Side-chain recognition between a nanobody and a proteic killer suppression protein

The target is a proteic killer suppression protein from Actinomycetes, or possibly one domain of it.

Target sequence: MRLRYSSRQLEKECTDERGMKRRRGALAAKLRLRVNALEVAESMTDLQAVDPLGKWHPLTADRAGRWAGRLSANWRLIVEPAGDEPGMVTALVIDIEDYH

Starting nanobody, numbered sequentially like the target: EVQLVESGGGLVQAGESLRLSCAASGSIANVKGVGWYRQPPGKQREGVAAIVRGGDLLYAESVKGRFAISKANAKNTVYLQMNSLRPEDTAVYYCKVLRGDTNYWGQGTQVTVSS

Modelled complex:
């Protein structure tokens, strides 16, 4: 999928491996893997199949349309898929969240 | 523009092995990913294996430990080694290369696994 980012800071964290390691430490390897899997996947269903360790699942209620991927026991990568162009699915990378 | 040609498909018995090859018409060294997809009879196309940017490997849970993806950048070729084949692995297998923001697909090669 083509990735877009909700902020410049989040884009740097997800695309710059050196900056990612400095800012996210132990999460950096998992973040890189989740982001790279998002780039190569054709859809969220495809992503669930090829990145099973990401444990990708849809969110519900007021967050319907968004998906969460695992970075650690407590940390998640939040994305929202958008089908806006023929032959190309776009995903908005929204946030890196502490689930508790 | 990248053209992809798969080969190595065929009919095999359960438990046997096959190796698929995907020849690319251009460089695959600096791509966002290369991978294999399959479309089982009457089902949607599903991801099987990928090499992503940085060299990390992704596998569908159903093939993990049985299939191995690799690439030879000098030969512009992607491989899928398929061991311990099962009837449910029967599908048309497609090679894909993601270069920039464009997905390039091969024509597909049929793999049929009889019980």
């Amino acid at each position: 999928m083509r990735l877009r980012y909700s902020s410049r800071q989040l884009e740097k964290e997800c695309t710059d491996e050196r900056g990612m390691k400095r800012r996210r430490g132990a999460l950096a390897a998992k973040l890189r893997l989740r982001v790279n899997a998002l780039e190569v996947a054709e859809s969220m269903t495809d992503l669930q199949a090829v990145d099973p360790l990401g444990k990708w699942h849809p969110l519900t209620a007021d967050r319907a349309g968004r998906w969460a991927g695992r970075l650690s026991a407590n940390w998640r990568l939040i994305v929202e898929p958008a089908g806006d162009e023929p032959g190309m699915v776009t995903a908005l990378v929204i946030d890196i969240e502490d689930y508790h | 523009e990248v053209q992809l040609v798969e080969s190595g498909g065929g009919l095999v018995q359960a438990g046997e092995s096959l190796r698929l090859s995907c020849a690319a018409s251009g460089s695959i060294a600096n791509v966002k990913g290369v991978g294999w997809y399959r479309q089982p009879p009457g089902k949607q196309r599903e991801g099987v294996a990928a090499i992503v940017r940085g060299g990390d490997l992704l596998y569908a849970e159903s093939v993990k430990g049985r299939f191995a993806i690799s690439k030879a950048n000098a030969k512009n070729t992607v491989y899928l080694q398929m061991n311990s084949l099962r009837p449910e692995d029967t599908a048309v297998y497609y090679c894909k290369v993601l270069r920039g923001d464009t997905n390039y697909w091969g024509q597909g090669t049929q793999v049929t696994v009889s019980s």

All structures and binding effects described here are computed, and however plausible they seem, none has been measured.

The first variant carries L58Q in the nanobody's CDR2, where Leu58 packs against Leu33 and Ala37 on a target helix. It scores far below the starting design, which remains the template, the best design so far. No reliable binding pose emerges for the glutamine variant. The likely difficulty is that a polar amide gives up water on meeting these nonpolar side chains and receives no hydrogen bond in return.

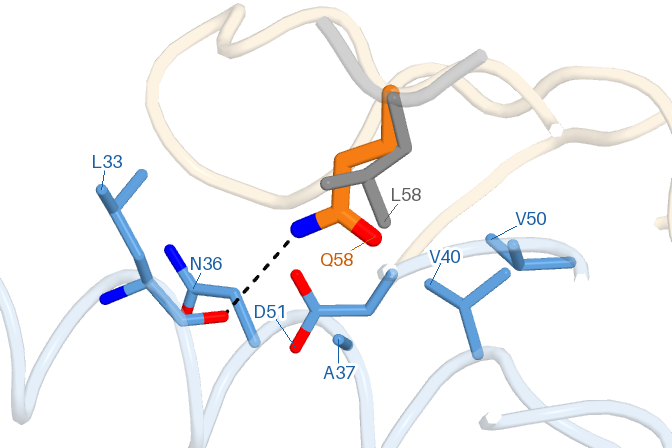
L58Q beside target Leu33, Ala37 and Val50, with the old side chain in gray, the new one in orange and the target's residues in blue. Here and below, any dashes link polar atoms that lie close in one sampled model; some don't hold up in repeat predictions, and the text doesn't count them.

The substitution Y59G removes the neighboring CDR2 side chain, a tyrosine that only grazes the target's Ala49, Val50 and Pro52. This variant scores above the template and takes its place. Gly59 forms a main-chain hydrogen bond with the backbone of target Val50. The ring apparently contributed little, and glycine's small size and conformational freedom may let the two backbones meet.

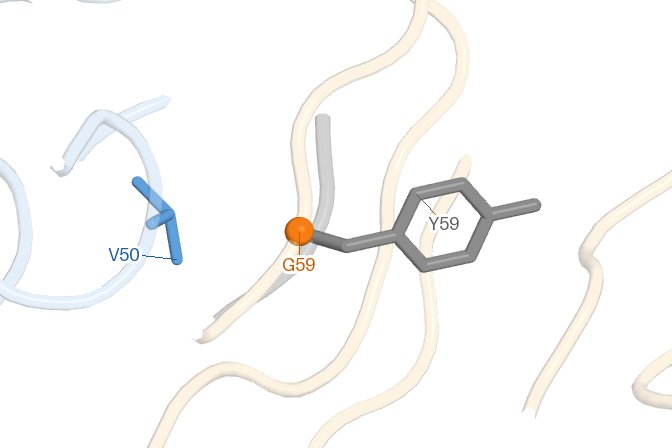
Y59G with target Val50.

In CDR3, L98I exchanges a leucine that rests on target Val40 for its isomer. The score falls far below that of the template, so Leu98 stays. Ile98 still packs on Val40, and the contacts alone do not explain the loss. One possibility is that isoleucine, which branches closer to the backbone, fits the space or the local chain conformation less well.

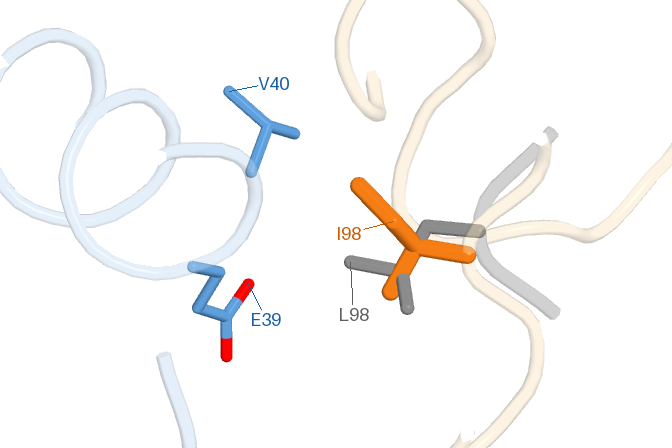
L98I near target Glu39 and Val40.

Asp56 of CDR2 forms a salt bridge with target Arg32 and lies against target Leu33. With the substitution D56S, the design scores below the template, and the aspartate is retained. Ser56 only brushes Leu33 and makes no bridge. A short, neutral hydroxyl is presumably a poor stand-in for a carboxylate facing arginine.

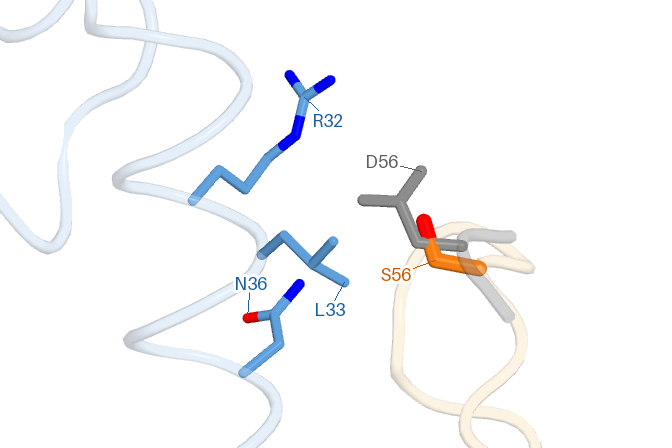
D56S with target Arg32, Leu33 and Asn36.

The variant L98G deletes the CDR3 side chain that packs on target Val40. It scores far below the template and is set aside. Gly98 has no lasting contact with the target, which probably leaves part of Val40 uncovered and may also loosen the loop. Together with the isoleucine result, this suggests that the position needs both the bulk and the particular shape of leucine.

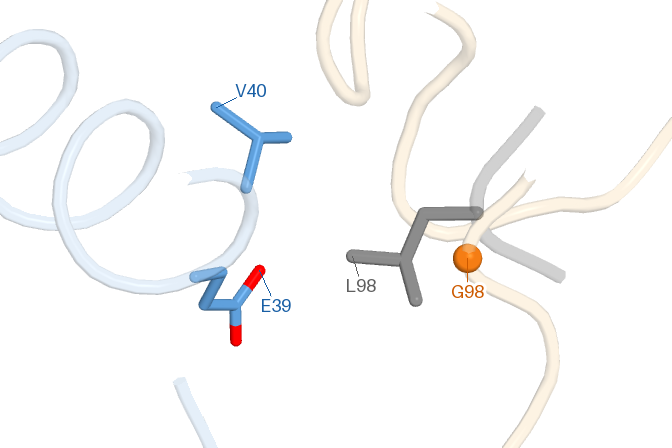
L98G near target Glu39 and Val40.

The substitution K96Y alters a CDR3 lysine that donates a hydrogen bond to the backbone of target Val40 and pairs with target Glu42. The resulting score is far below the template's, and Lys96 is kept. The variant cannot be placed on the target with confidence. Tyrosine lacks the positive charge, and its rigid ring may be hard to accommodate where a slender, flexible chain lay.

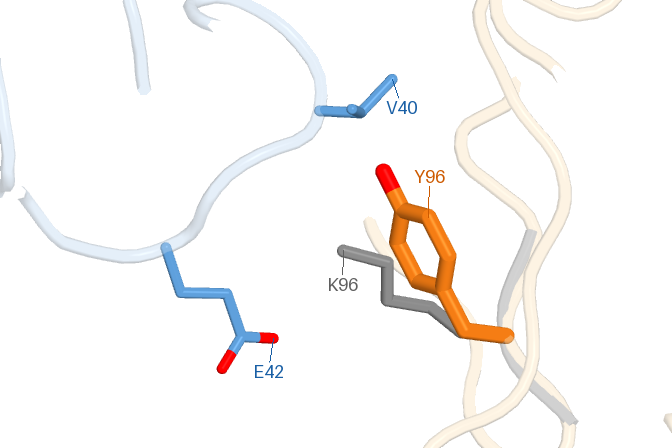
K96Y with target Val40 and Glu42, the variant superimposed on the earlier design's pose.

Also in CDR3, N103R replaces an asparagine that, in the current template, makes only glancing contact with target Glu42. The arginine variant scores above the template and is carried forward. Arg103 lies along Glu42, forms a salt bridge with it, and hydrogen-bonds to the backbone of target Glu39 and Ala41. Carbonyl oxygens at the end of a helix are often free to accept hydrogen bonds, so a long, positively charged donor probably suits both them and the nearby acid.

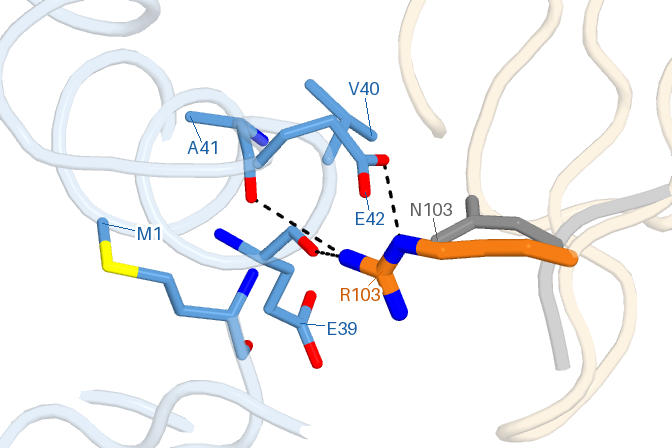
N103R with target Glu39, Val40, Ala41 and Glu42.

The variant G59H puts a side chain on the CDR2 glycine whose backbone bonds to target Val50. It scores below the template, which keeps Gly59. His59 only skims the target's Ala49, Val50 and Pro52, much as tyrosine did. The backbone hydrogen bond disappears, as does a contact between the nanobody's Leu58 and target Asp51, suggesting that the ring hinders the close approach of this stretch of chain.

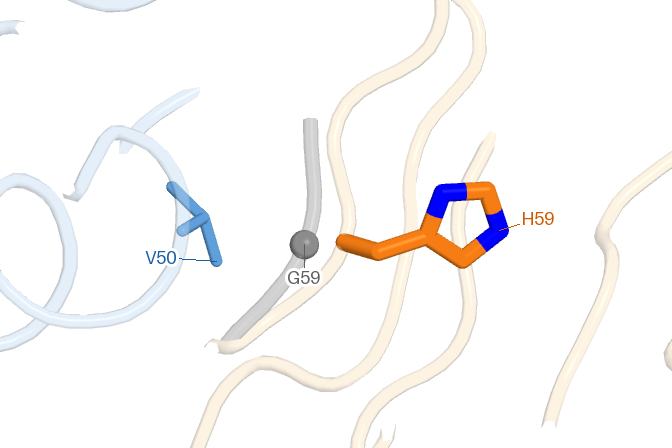
G59H with target Val50.

The substitution D101E lengthens a CDR3 acid that forms a salt bridge with Arg2, on a strand of the target. The variant scores level with the template, and Asp101 is left in place. Glu101 rests against Arg2 without forming the bridge. Either the new contact compensates, or this particular charge pair matters little, as is common for pairs exposed to water.

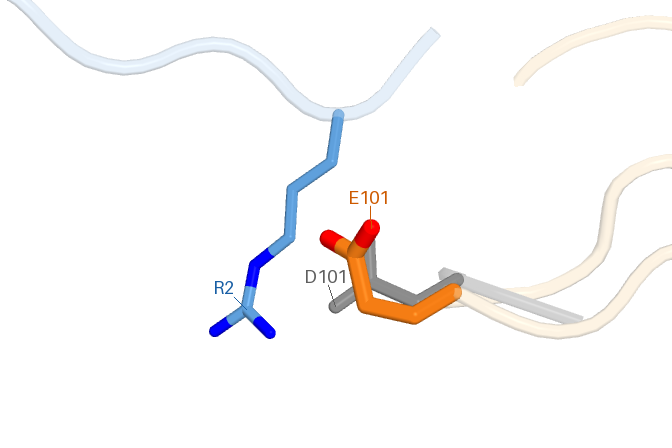
D101E with target Arg2.

Val52 of CDR2 packs against Asn36 and Val40 on the target helix. When V52Q is introduced, the design scores far below the template, and the substitution is dropped. No dependable pose is found. Although glutamine could in principle hydrogen-bond to Asn36, the result suggests that this part of the helix is better met by a nonpolar side chain.

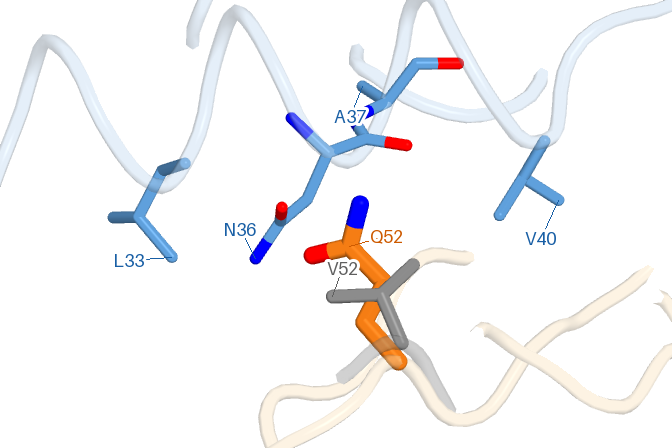
V52Q with target Asn36, Ala37 and Val40.

The variant L58E places an acid at the CDR2 leucine, which in this template touches the target's Leu33, Ala37, Val50 and Asp51. Its score lies far below the template's, so Leu58 remains. Glu58 finds no stable contact, and the pose shifts. The nanobody's Val52 leaves target Val40, while framework Tyr37 trades its contacts with target Asp46 for a hydrogen bond to the Val40 backbone. The backbone of nanobody Gly47 now bonds to Asp46, and nanobody Ala50 meets target Val50. Burying a carboxylate on a largely hydrophobic patch, next to another acid, is probably too costly, in keeping with the glutamine result here.

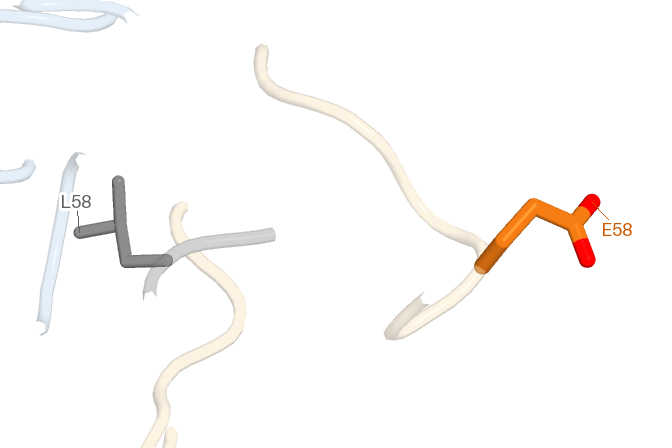
L58E, with the old binder superimposed on the new pose and no target residue near enough to be drawn.

With K96I, a branched hydrocarbon replaces the CDR3 lysine that engages the target's Val40 backbone and Glu42 side chain. The variant scores below the template and is not adopted. Ile96 hardly reaches Val40, and the surrounding contacts rearrange. On the nanobody, Arg103 loses its bridge to target Glu42 and moves a hydrogen bond from the Glu39 backbone to that of Val40, while Arg45 pairs with Glu42 instead. The nanobody's Gly47 gains a backbone bond to target Asp46, and its Leu58 parts from target Val50. These adjustments apparently cannot replace the lysine's charged donor group, which tyrosine also lacks.

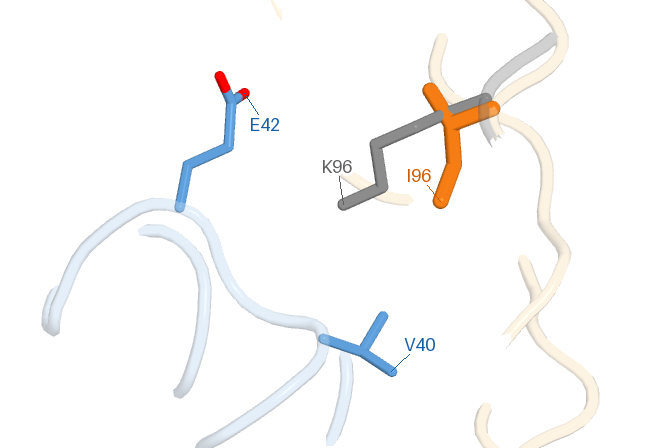
K96I with target Val40 and Glu42.

The substitution R103D reverses the charge of the CDR3 arginine that pairs with target Glu42 and bonds to the backbone of target Glu39 and Ala41. This design scores far below the template, and Arg103 is retained. The modelling yields no convincing pose. Aspartate cannot donate hydrogen bonds to carbonyls, and it is likely to be repelled by the target's glutamates.

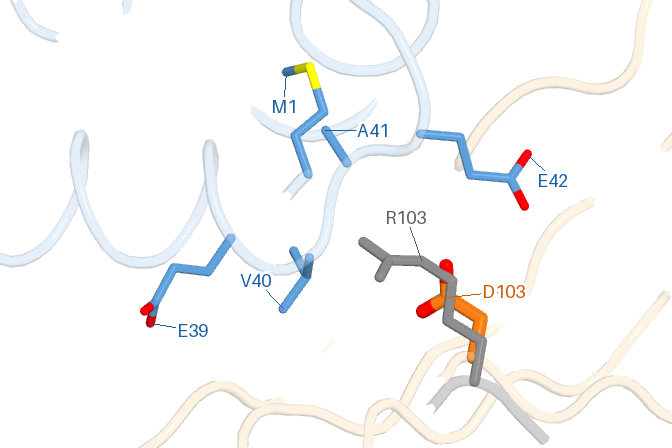
R103D with target Glu39, Val40, Ala41 and Glu42.

In CDR1, K32Y changes a lysine that forms a salt bridge with target Glu39. The score comes in below that of the template, which keeps Lys32. Tyr32 packs against Glu39, so contact survives but the charge pair does not. The attraction of opposite charges seems to be worth more here than the surface of an aromatic ring.

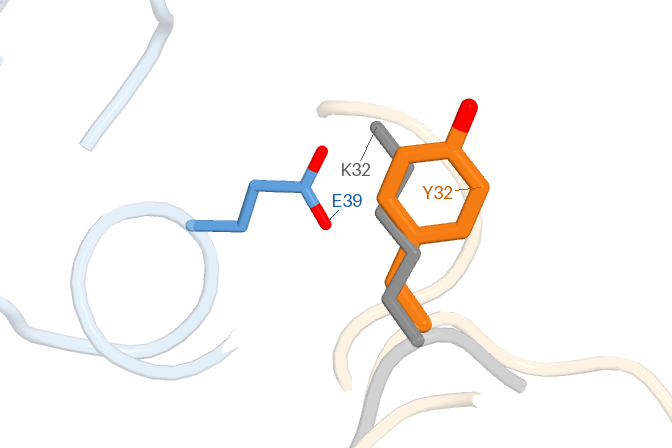
K32Y with target Glu39.

The variant V52L adds a carbon to the CDR2 valine that sits against target Asn36 and Val40. It scores above the template and becomes the new one. Leu52 keeps those contacts and also reaches target Ala37, while the nanobody's Arg103 gains a hydrogen bond to the Val40 backbone. Leucine probably fills the space along the helix more completely. Since glutamine has similar reach yet scored far below valine, the benefit appears to require nonpolar bulk.

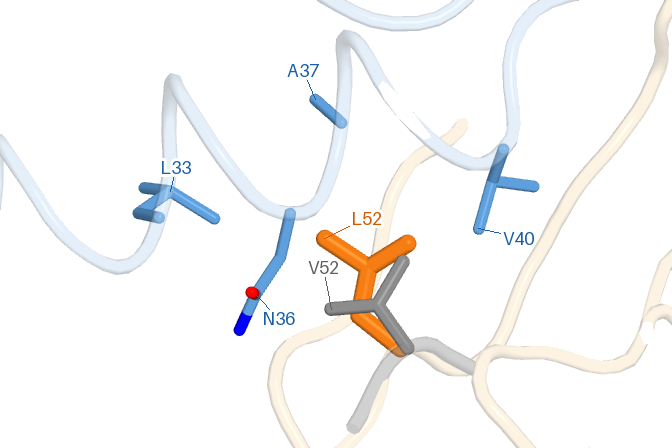
V52L with target Asn36, Ala37 and Val40.

The substitution G59L introduces an aliphatic side chain at the CDR2 glycine that is hydrogen-bonded to the backbone of target Val50. The design scores below the template, and Gly59 stays. Leu59 makes only marginal contact with the target's Ala49, Val50 and Pro52. The backbone bond is lost, along with the bond from nanobody Arg103 to target Val40. Tyrosine, histidine and leucine thus behave alike, which suggests that a bulky side chain interferes here whatever its chemistry.

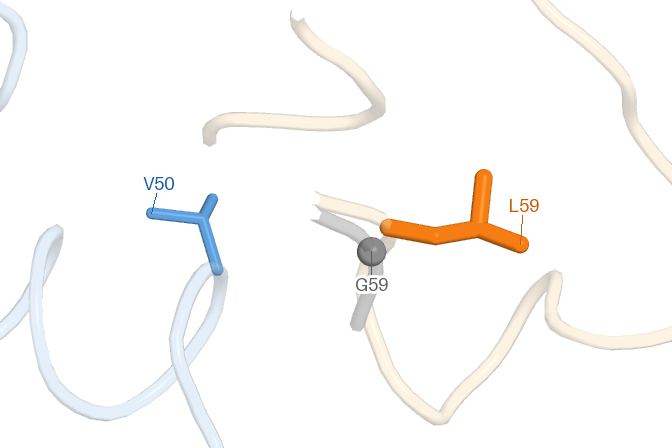
G59L with target Val50.

The variant R103Y puts an aromatic residue in place of the CDR3 arginine, which now bonds to the backbone of target Glu39, Val40 and Ala41 and pairs with Glu42. It scores far below the template, so the arginine stands. Tyr103 hydrogen-bonds to the backbone of the target's Met1, Glu39 and Ala41 and packs on its Val40, Glu42 and Met88. However, the salt bridge is gone, and nanobody Tyr37 no longer touches Glu42. Extensive contact apparently does not make up for a positive charge at this acidic site.

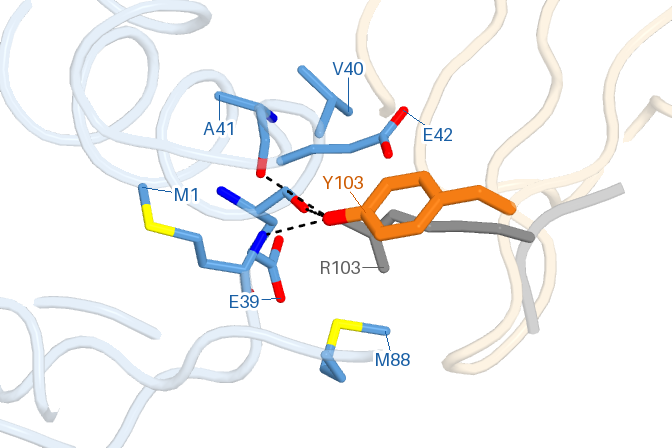
R103Y with target Met1, Glu39, Val40, Ala41, Glu42 and Met88.

The best design overall combines Y59G, N103R and V52L. It scores far above the starting nanobody, and its interface is predicted with confidence.

Final nanobody sequence: EVQLVESGGGLVQAGESLRLSCAASGSIANVKGVGWYRQPPGKQREGVAAILRGGDLLGAESVKGRFAISKANAKNTVYLQMNSLRPEDTAVYYCKVLRGDTRYWGQGTQVTVSS

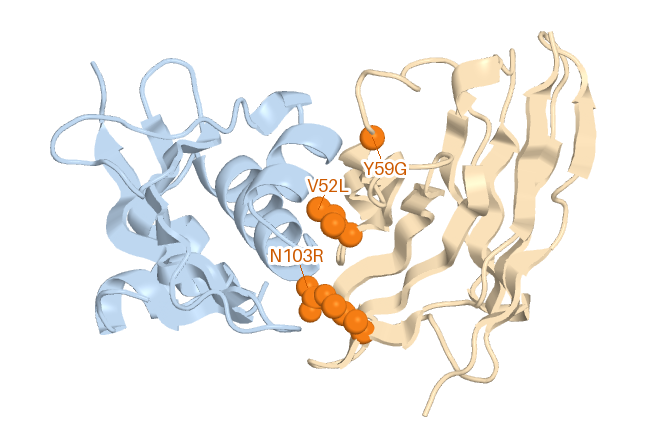
The whole final complex, with the target in pale blue, the nanobody in pale orange and the side chains that differ from the start as orange spheres.

The predictions favor a binder that covers the target's Ala37, Val40 and Val50 with well-fitted hydrocarbon. Leucines at nanobody positions 52, 58 and 98 provide this. Polar replacements at 52 and 58 are best avoided, as are glycine and even the closely related isoleucine at 98. Position 59 does best as glycine, with its backbone bonded to that of target Val50.

Beside this packing, the predictions favor complementary charge. The target's Glu39 and Glu42, and the backbone between them, call for long, positively charged donors, supplied by the nanobody's Lys32, Lys96 and Arg103. Aromatic residues at these positions, isoleucine at 96 and an acid at 103 all lower the predicted binding. Nanobody Arg53, Tyr37 and Trp105 also contact this acidic region, though their importance is untested. Target Arg32 is best answered by an acid at nanobody position 56, whereas position 101 accepts either aspartate or glutamate.